The target is DUF559 domain-containing protein.

Target sequence: MSQLEMLLLHHIRALKLEVPVSEYRFHETRRWRFDFAYPDLQLAIEVEGGTWSNGRHNRAKGYEADCEKYNTAALRGWTVLRFTGDMIKKGLAIQMIEEALRD

Starting binder sequence: SEAEKLEKELRLQILDIATKVYLFFLEAVHDDEKDVEAEREKAMARVEAIRQRAAANGMEFINQYLNALKEVIEEYLEEADRKRRERRQ

Structure prediction before any mutation:
């Protein structure tokens, strides 16, 4: 679990929001995982800032793989929220998660 | 409303405390000169300030978040001490 993922999890705990499942595998055969998931709500949370956030614009293959993952999740009814480190630190991520949990 | 604005402000302060203690933890694991007890005292003083402000405005429901925050603070600071000891061994 990355540093930003740990921070978000601790924000969730500090505000007493429902604790998500970490590293959730949503596909039967592909090794795709969400950083966090609320499976009964089909709500997923992805923390941006690990794999390609370092500004490498020639990573088109990684981008395409991400598109396949997220499109597949969407076709299966998942709502995927994606947050940057700054959104987490500003409290915007928590605000949006809280809104999503208010069903 | 003014109450909604204050509640939002207090929740952001709670998140800020959690963030700063976590950033302290990241440094403290690799720097024995970081004073864990001083950070704990500072974080808990901030928690108490929020509690008093919430009480002054009839927002005692904030206490449940403060109790959860205290648990998060202690977990980080205990983990920092644990990782320091493991590194020295």
């Amino acid at each position: 679990m990355s540093q930003l993922e740990m921070l978000l999890l601790h924000h969730i705990r500090a505000l007493k929001l429902e604790v998500p499942v970490s590293e959730y595998r949503f596909h039967e055969t592909r090794r795709w995982r969400f950083d966090f998931a609320y499976p009964d709500l089909q709500l997923a949370i992805e923390v941006e800032g690990g794999t390609w956030s370092n500004g490498r614009h020639n990573r088109a293959k990684g981008y395409e793989a991400d598109c396949e993952k997220y499109n597949t999740a969407a076709l299966r009814g998942w709502t995927v929220l994606r947050f940057t480190g700054d959104m987490i630190k500003k409290g915007l991520a928590i605000q949006m998660i809280e809104e999503a949990l208010r069903d | 409303s003014e109450a909604e604005k204050l509640e939002k402000e207090l929740r952001l302060q709670i998140l800020d405390i959690a963030t700063k203690v976590y950033l302290f933890f990241l440094e403290a694991v690799h720097d024995d000169e970081k004073d864990v007890e001083a950070e704990r005292e500072k974080a808990m003083a901030r928690v108490e300030a929020i509690r008093q402000r919430a009480a002054a405005n009839g927002m005692e429901f904030i206490n449940q978040y403060l109790n959860a925050l205290k648990e998060v603070i202690e977990e980080y600071l205990e983990e920092a001490d644990r990782k320091r000891r493991e590194r020295r061994q």

All structures and binding effects described here were predicted by computation, and none was measured.

## Round 1: Arg11 to Lys

The first mutation changed Arg11 to Lys in helix 1 of the binder, where the arginine lay against target Leu15 and formed a salt bridge with target Glu98. Computed binding went up, and this variant became the parent, the design on which further mutations were made.

Lysine kept both interactions, while binder Tyr22 lost a hydrogen bond to the backbone of target Gln3. Either positive side chain could pair with the glutamate, and the contacts did not explain why lysine did better.

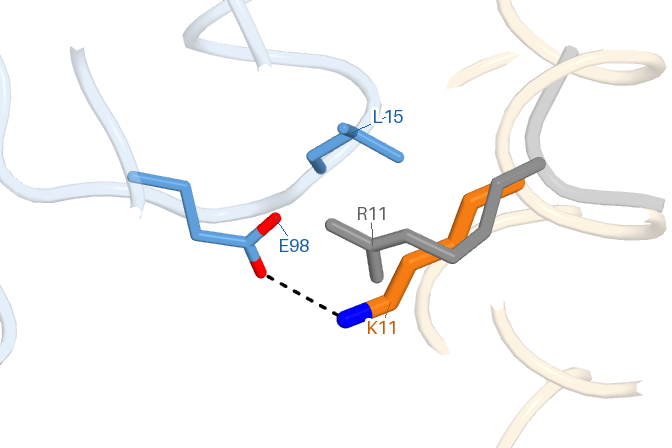
Binder Arg11 to Lys beside target Leu15 and Glu98, with the old side chain in gray, the new one in orange and target residues in blue. In every panel, a dashed line is a polar contact in that particular model; the text follows the consensus of the predictions, so the two can differ.

## Round 2: Leu15 to Val

The binder's own Leu15, in helix 1, was shortened to Val. It had been nestled against target His11, Leu15 and Ile94. The predicted effect was strongly positive, and Val15 joined Lys11 in the parent.

Valine reached the same target residues. Elsewhere, binder Tyr22 picked up contact with target Met6, and binder Lys11 came near the likewise positive target Arg102. The smaller side chain probably fitted this largely hydrophobic patch with less crowding, letting the helix settle against the target.

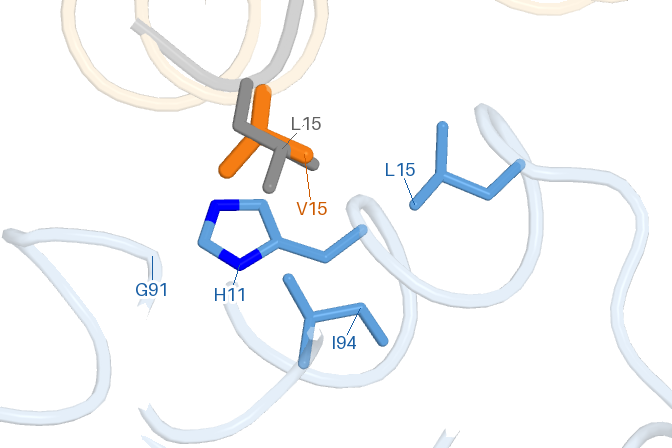
Binder Leu15 to Val, with target His11, Leu15, Gly91 and Ile94.

## Round 3: Tyr65 to Val

In binder helix 3, Tyr65 rested against target Leu15 and Lys16. When it was mutated to Val, computed binding went down sharply, so the parent kept its tyrosine.

Valine still touched target Leu15 but no longer reached Lys16. Helix 1 was affected too: binder Ile14 gained contact with target Leu15, while binder Leu12, Thr19 and Tyr22 lost their packing against target Gly91, Lys89 and Gln3, respectively. The large ring may have both covered its own patch and helped set the binder's position.

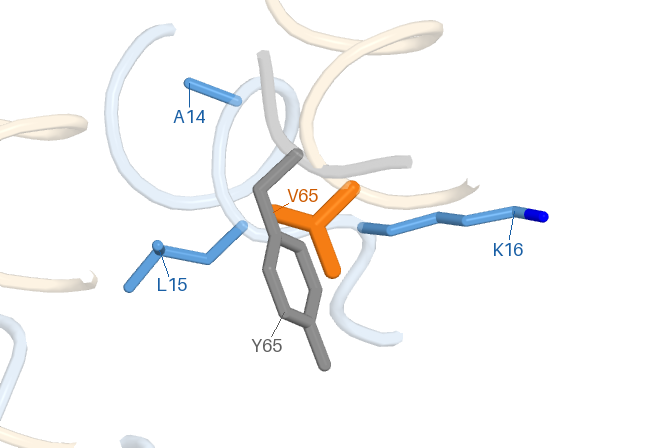
Binder Tyr65 to Val, with target Ala14, Leu15 and Lys16.

## Round 4: Tyr65 to Thr

The same binder tyrosine, spanning target Leu15 and Lys16, was next changed to Thr. The predicted effect was strongly negative, and the mutation was dropped.

Like valine, threonine touched only target Leu15. Binder Leu12 and Thr19 lost the same contacts as before, and binder Val72 parted from target His10. A short, branched side chain fared poorly with or without a hydroxyl group, suggesting that tyrosine's reach and broad surface were what mattered.

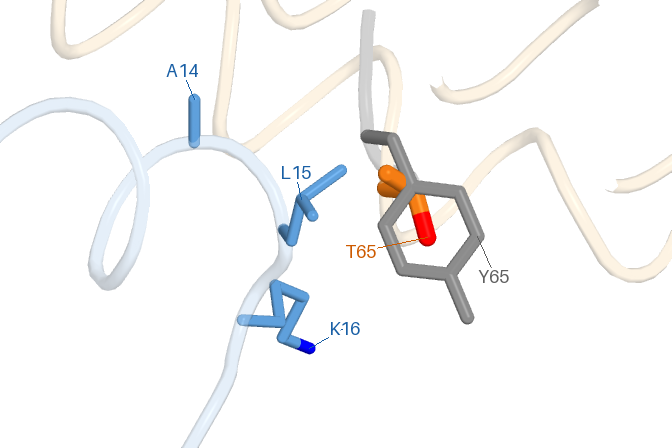
Binder Tyr65 to Thr, with target Ala14, Leu15 and Lys16.

## Round 5: Ala68 to Trp

One turn farther along helix 3, binder Ala68 sat against target Ala14 and Lys16. Replacing it with Trp sent computed binding far down, and alanine stayed.

Tryptophan met target Arg13 and Ala14 but gave up Lys16. Binder Val72 lost target His10 and Arg13, and binder Thr19 lost target Lys89. The bulky double ring probably acted as a wedge where the two proteins had approached closely.

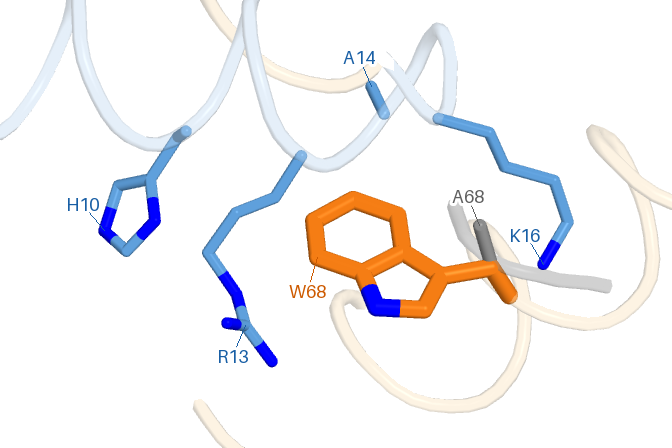
Binder Ala68 to Trp, with target His10, Arg13, Ala14 and Lys16.

## Round 6: Tyr76 to Ile

Binder Tyr76, in helix 3, leaned on target His10 and formed a hydrogen bond with it. Its mutation to Ile had a positive predicted effect, and the parent now carried Lys11, Val15 and Ile76.

Isoleucine stayed against the histidine without the hydrogen bond, and binder Lys11 was no longer close to target Arg102. Relief of that repulsion may have helped, as may removal of an awkwardly fitting ring. An interface hydrogen bond can be worth little, since its partners could otherwise bond with water.

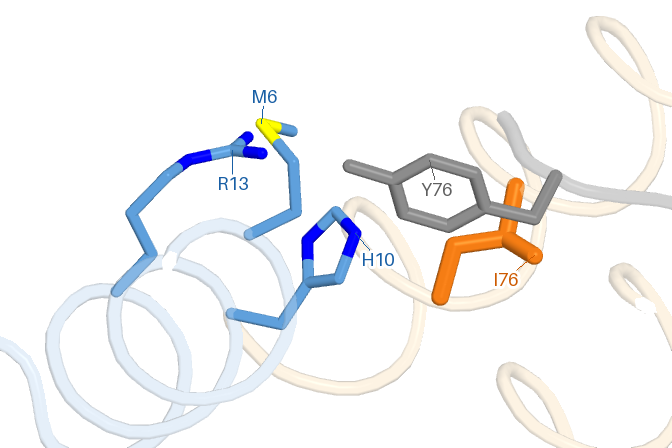
Binder Tyr76 to Ile, with target Met6, His10 and Arg13.

## Round 7: Ile76 to Ser

The binder's new Ile76, in contact with target His10, was changed to Ser. Computed binding held about level, and the parent retained isoleucine.

Serine only grazed the histidine. Since giving up that packing cost so little, the previous round's gain probably owed more to removing tyrosine than to adding isoleucine.

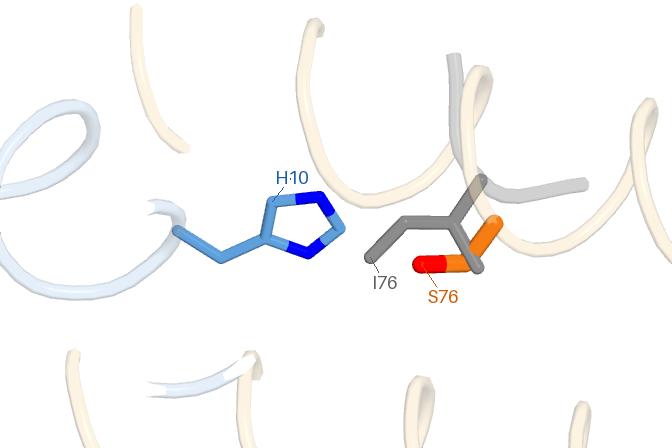
Binder Ile76 to Ser, with target His10.

## Round 8: Ala68 to Val

Binder Ala68, next to target Ala14 and Lys16, was this time mutated to Val. The predicted effect was neutral, leaving the parent unchanged.

Valine touched target Arg13 and Lys16, while both it and binder Leu69 lost contact with target Ala14. Taken with the tryptophan result, this suggested room for a modest increase in size but not for a large ring.

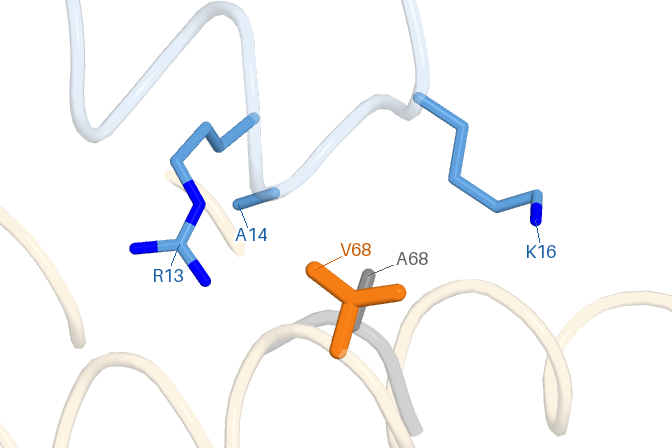
Binder Ala68 to Val, with target Arg13, Ala14 and Lys16.

## Round 9: Ile14 to Phe

In helix 1, binder Ile14 made only glancing contact with target Ala14 and Leu15. With Phe in its place, computed binding went down, and the mutation was set aside.

The ring made fuller contact with target Leu15, but binder Val15 lost its own contact with that residue. Target Ala14 also exchanged binder Leu69 for Val72. Phenylalanine seemed to compete for a surface that its neighbors had already covered well.

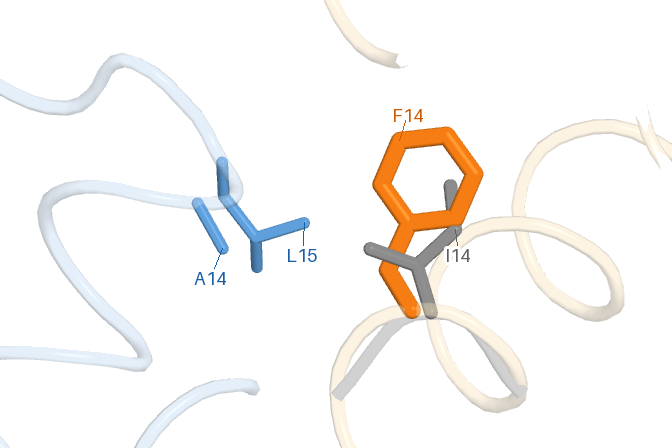
Binder Ile14 to Phe, with target Ala14 and Leu15.

## Round 10: Leu12 to Phe

Binder Leu12, which lay across target Gly91 and Gln95 from helix 1, was changed to Phe. Computed binding stayed about the same, and leucine was kept.

Phenylalanine merely brushed target Lys90 and Gln95. The loss of closer packing without a penalty suggested that this position contributed little.

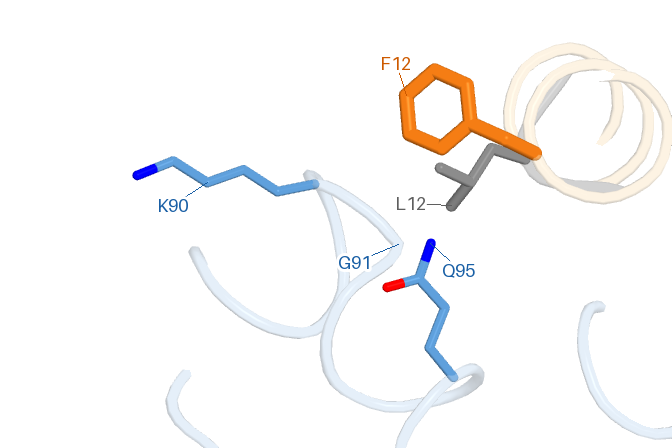
Binder Leu12 to Phe, with target Lys90, Gly91 and Gln95.

## Round 11: Leu26 to His

Toward the end of helix 1, binder Leu26 touched target Gln3. Mutating it to His had no appreciable predicted effect, so the parent stood.

Histidine preserved the contact and added a hydrogen bond to the glutamine, while binder Lys11 again approached target Arg102. The new bond may have been offset by that repulsion or by the cost of taking polar groups out of water.

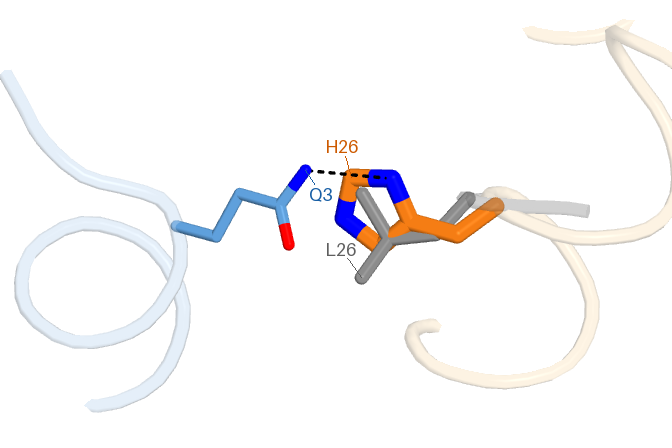
Binder Leu26 to His, with target Gln3.

## Round 12: Tyr22 to Phe

Binder Tyr22, in helix 1, lay among target Gln3, Met6, Leu7 and His10, and in this parent it had a hydrogen bond to the Gln3 backbone. Changing it to Phe left computed binding essentially unchanged, and tyrosine remained.

Phenylalanine lost the hydrogen bond but kept all the packing. Whatever this position contributed therefore probably came from the ring more than the hydroxyl.

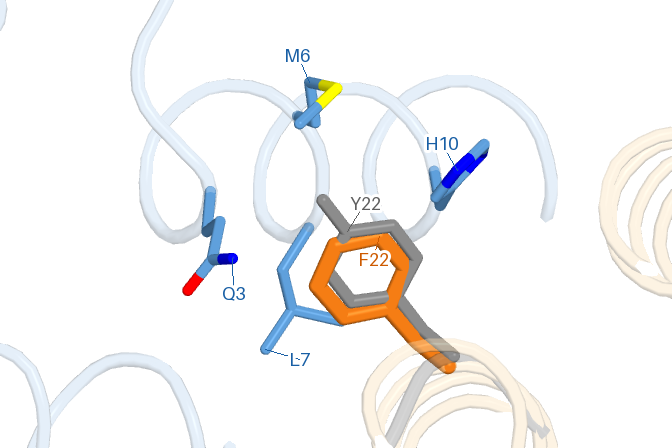
Binder Tyr22 to Phe, with target Gln3, Met6, Leu7 and His10.

## Round 13: Glu27 to Pro

Binder Glu27, a helix 1 residue with no lasting target contact, was mutated to Pro. The predicted effect was neutral, and the mutation was not carried forward.

Proline lightly touched target Gln3, and binder Lys11 and Val72 gained packing against target Glu98 and Ala14, respectively. Proline usually disrupts helices, so its tolerance here may have reflected a location near the helix end.

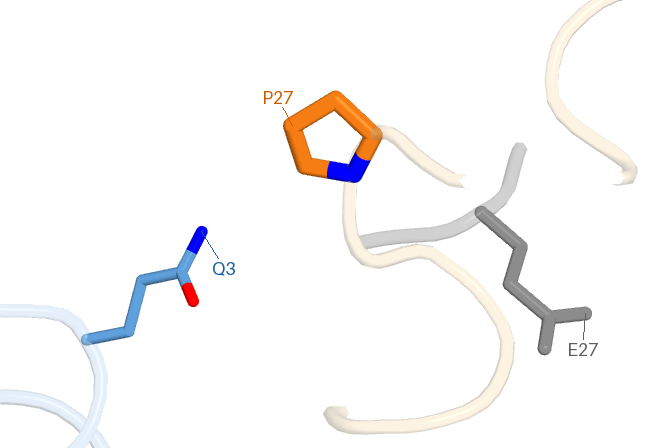
Binder Glu27 to Pro, with target Gln3.

## Round 14: Gln64 to Asp

In helix 3, binder Gln64 lay alongside target Lys16 and shared a hydrogen bond with it. Computed binding hardly moved when it became Asp, and the parent kept glutamine.

Aspartate stayed in contact but lost the hydrogen bond. Despite the opposite charges, no salt bridge appeared, perhaps because the shorter side chain could not line up with the lysine's tip.

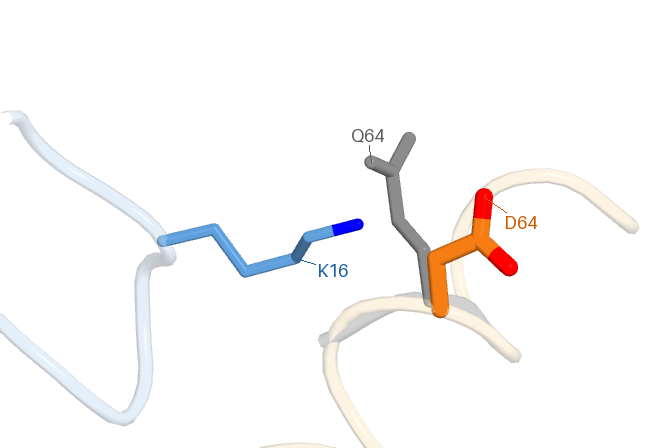
Binder Gln64 to Asp, with target Lys16.

## Round 15: Leu12 to Tyr

Binder Leu12, against target Gly91 and Gln95, was now replaced by Tyr. The predicted effect was negligible, and leucine again stayed.

Tyrosine made only faint contact with target Lys90. As with phenylalanine, leucine's packing appeared to be dispensable.

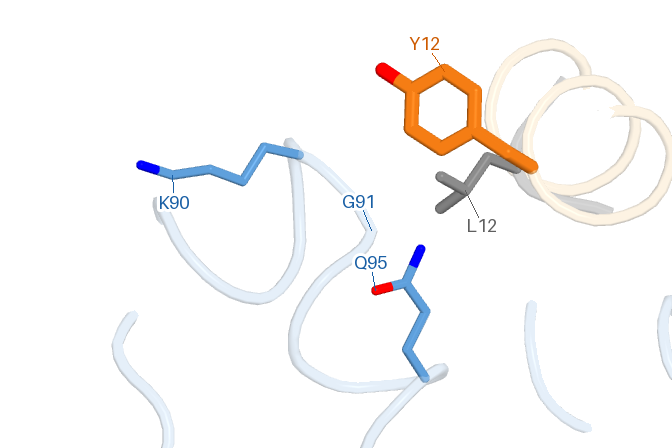
Binder Leu12 to Tyr, with target Lys90, Gly91 and Gln95.

## Round 16: Gln13 to Met

Binder Gln13, in helix 1, had no consistent contact with the target. Its mutation to Met left computed binding about where it was and was not retained.

Methionine did not engage the target either, which probably explained why exchanging a polar side chain for a hydrophobic one mattered so little.

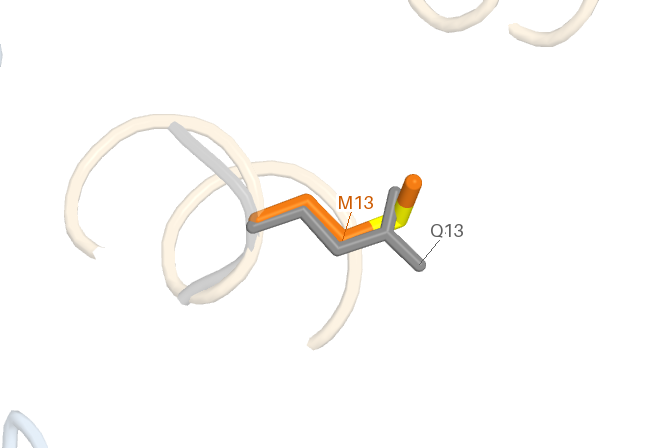
Binder Gln13 to Met, with no target residue near enough to be drawn.

## Round 17: Gln64 to Leu

Binder Gln64, the hydrogen-bond partner of target Lys16, was changed to Leu. The predicted effect was neutral, and the parent was left as it was.

Leucine rested against the lysine without a hydrogen bond. Amide, acidic and hydrophobic side chains had now fared alike here, implying that the bond added little.

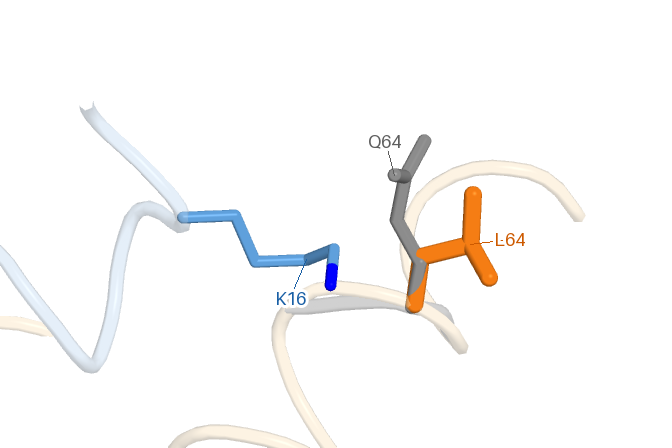
Binder Gln64 to Leu, with target Lys16.

## Round 18: Lys8 to Gln

Early in helix 1, binder Lys8 just skimmed target Gln95. With Gln substituted, computed binding remained steady, so lysine was kept.

Glutamine made slight contact with target Gln95 and Glu98. The position was probably too peripheral for the loss of its charge to matter.

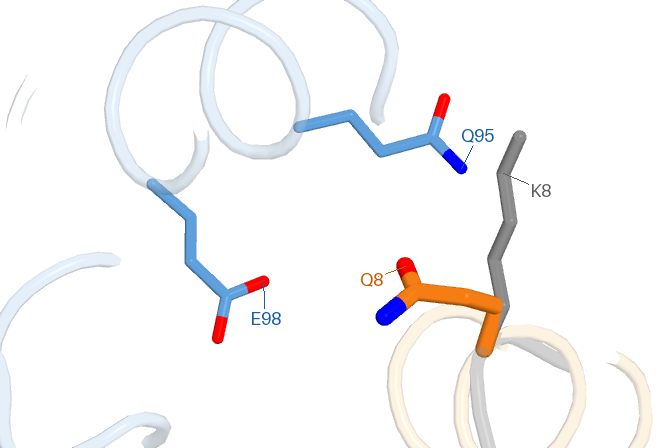
Binder Lys8 to Gln, with target Gln95 and Glu98.

## Round 19: Glu75 to Arg

Binder Glu75, in helix 3, formed a salt bridge with target Arg13, and mutation to Arg reversed its charge. Computed binding was about the same, and the parent kept glutamate.

The new arginine lay against target Arg13, bringing like charges together, and binder Val72 gained contact with target Ala14. The added packing may have compensated, or water may have screened the charges enough that neither pairing counted for much.

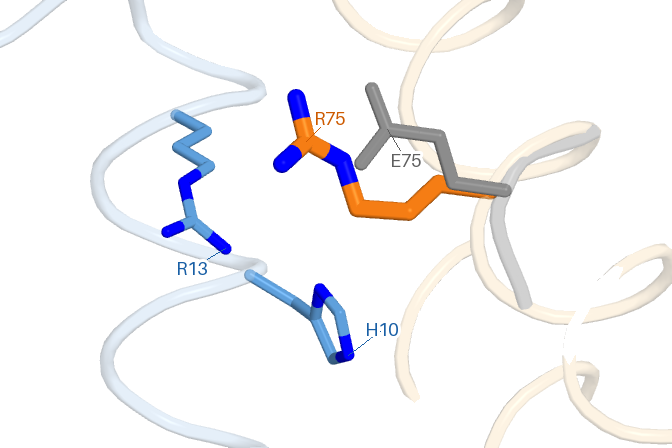
Binder Glu75 to Arg, with target His10 and Arg13.

## The final design and the target's preferences

The best design overall was the parent from round 6, combining Arg11 to Lys, Leu15 to Val and Tyr76 to Ile. Its computed binding was far above that of the start, and its interface was predicted with confidence.

Final binder sequence: SEAEKLEKELKLQIVDIATKVYLFFLEAVHDDEKDVEAEREKAMARVEAIRQRAAANGMEFINQYLNALKEVIEEILEEADRKRRERRQ

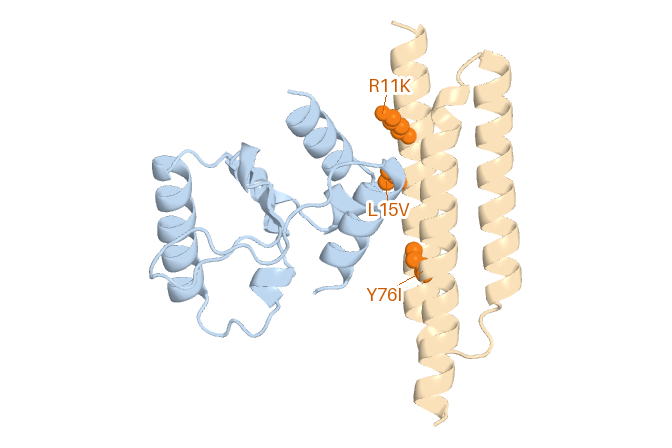
The final complex, with the target in pale blue, the binder in pale orange and side chains that differ from the start as orange spheres.

The predictions favored a close, largely hydrophobic fit from binder helices 1 and 3 around target His11, Ala14, Leu15, Lys16 and Ile94. The clearest preferences in the binder were a compact valine at 15, the large aromatic tyrosine at 65, and a small residue such as alanine or valine at 68. Lysine was preferred to arginine at 11, opposite target Glu98, and isoleucine or serine to tyrosine at 76, opposite target His10. Either tyrosine or phenylalanine served at 22. Binder Thr19, Leu69 and Val72 also lined the interface, but were never varied.

The predictions disfavored short branched side chains at binder position 65, tryptophan at 68 and phenylalanine at 14, all of which cost other residues their contacts. They were largely indifferent to the mutations tried at 8, 12, 13, 26, 27, 64 and 75. On the whole, they rewarded a suitable side-chain size at the center of the interface more than any individual hydrogen bond or salt bridge that was tested.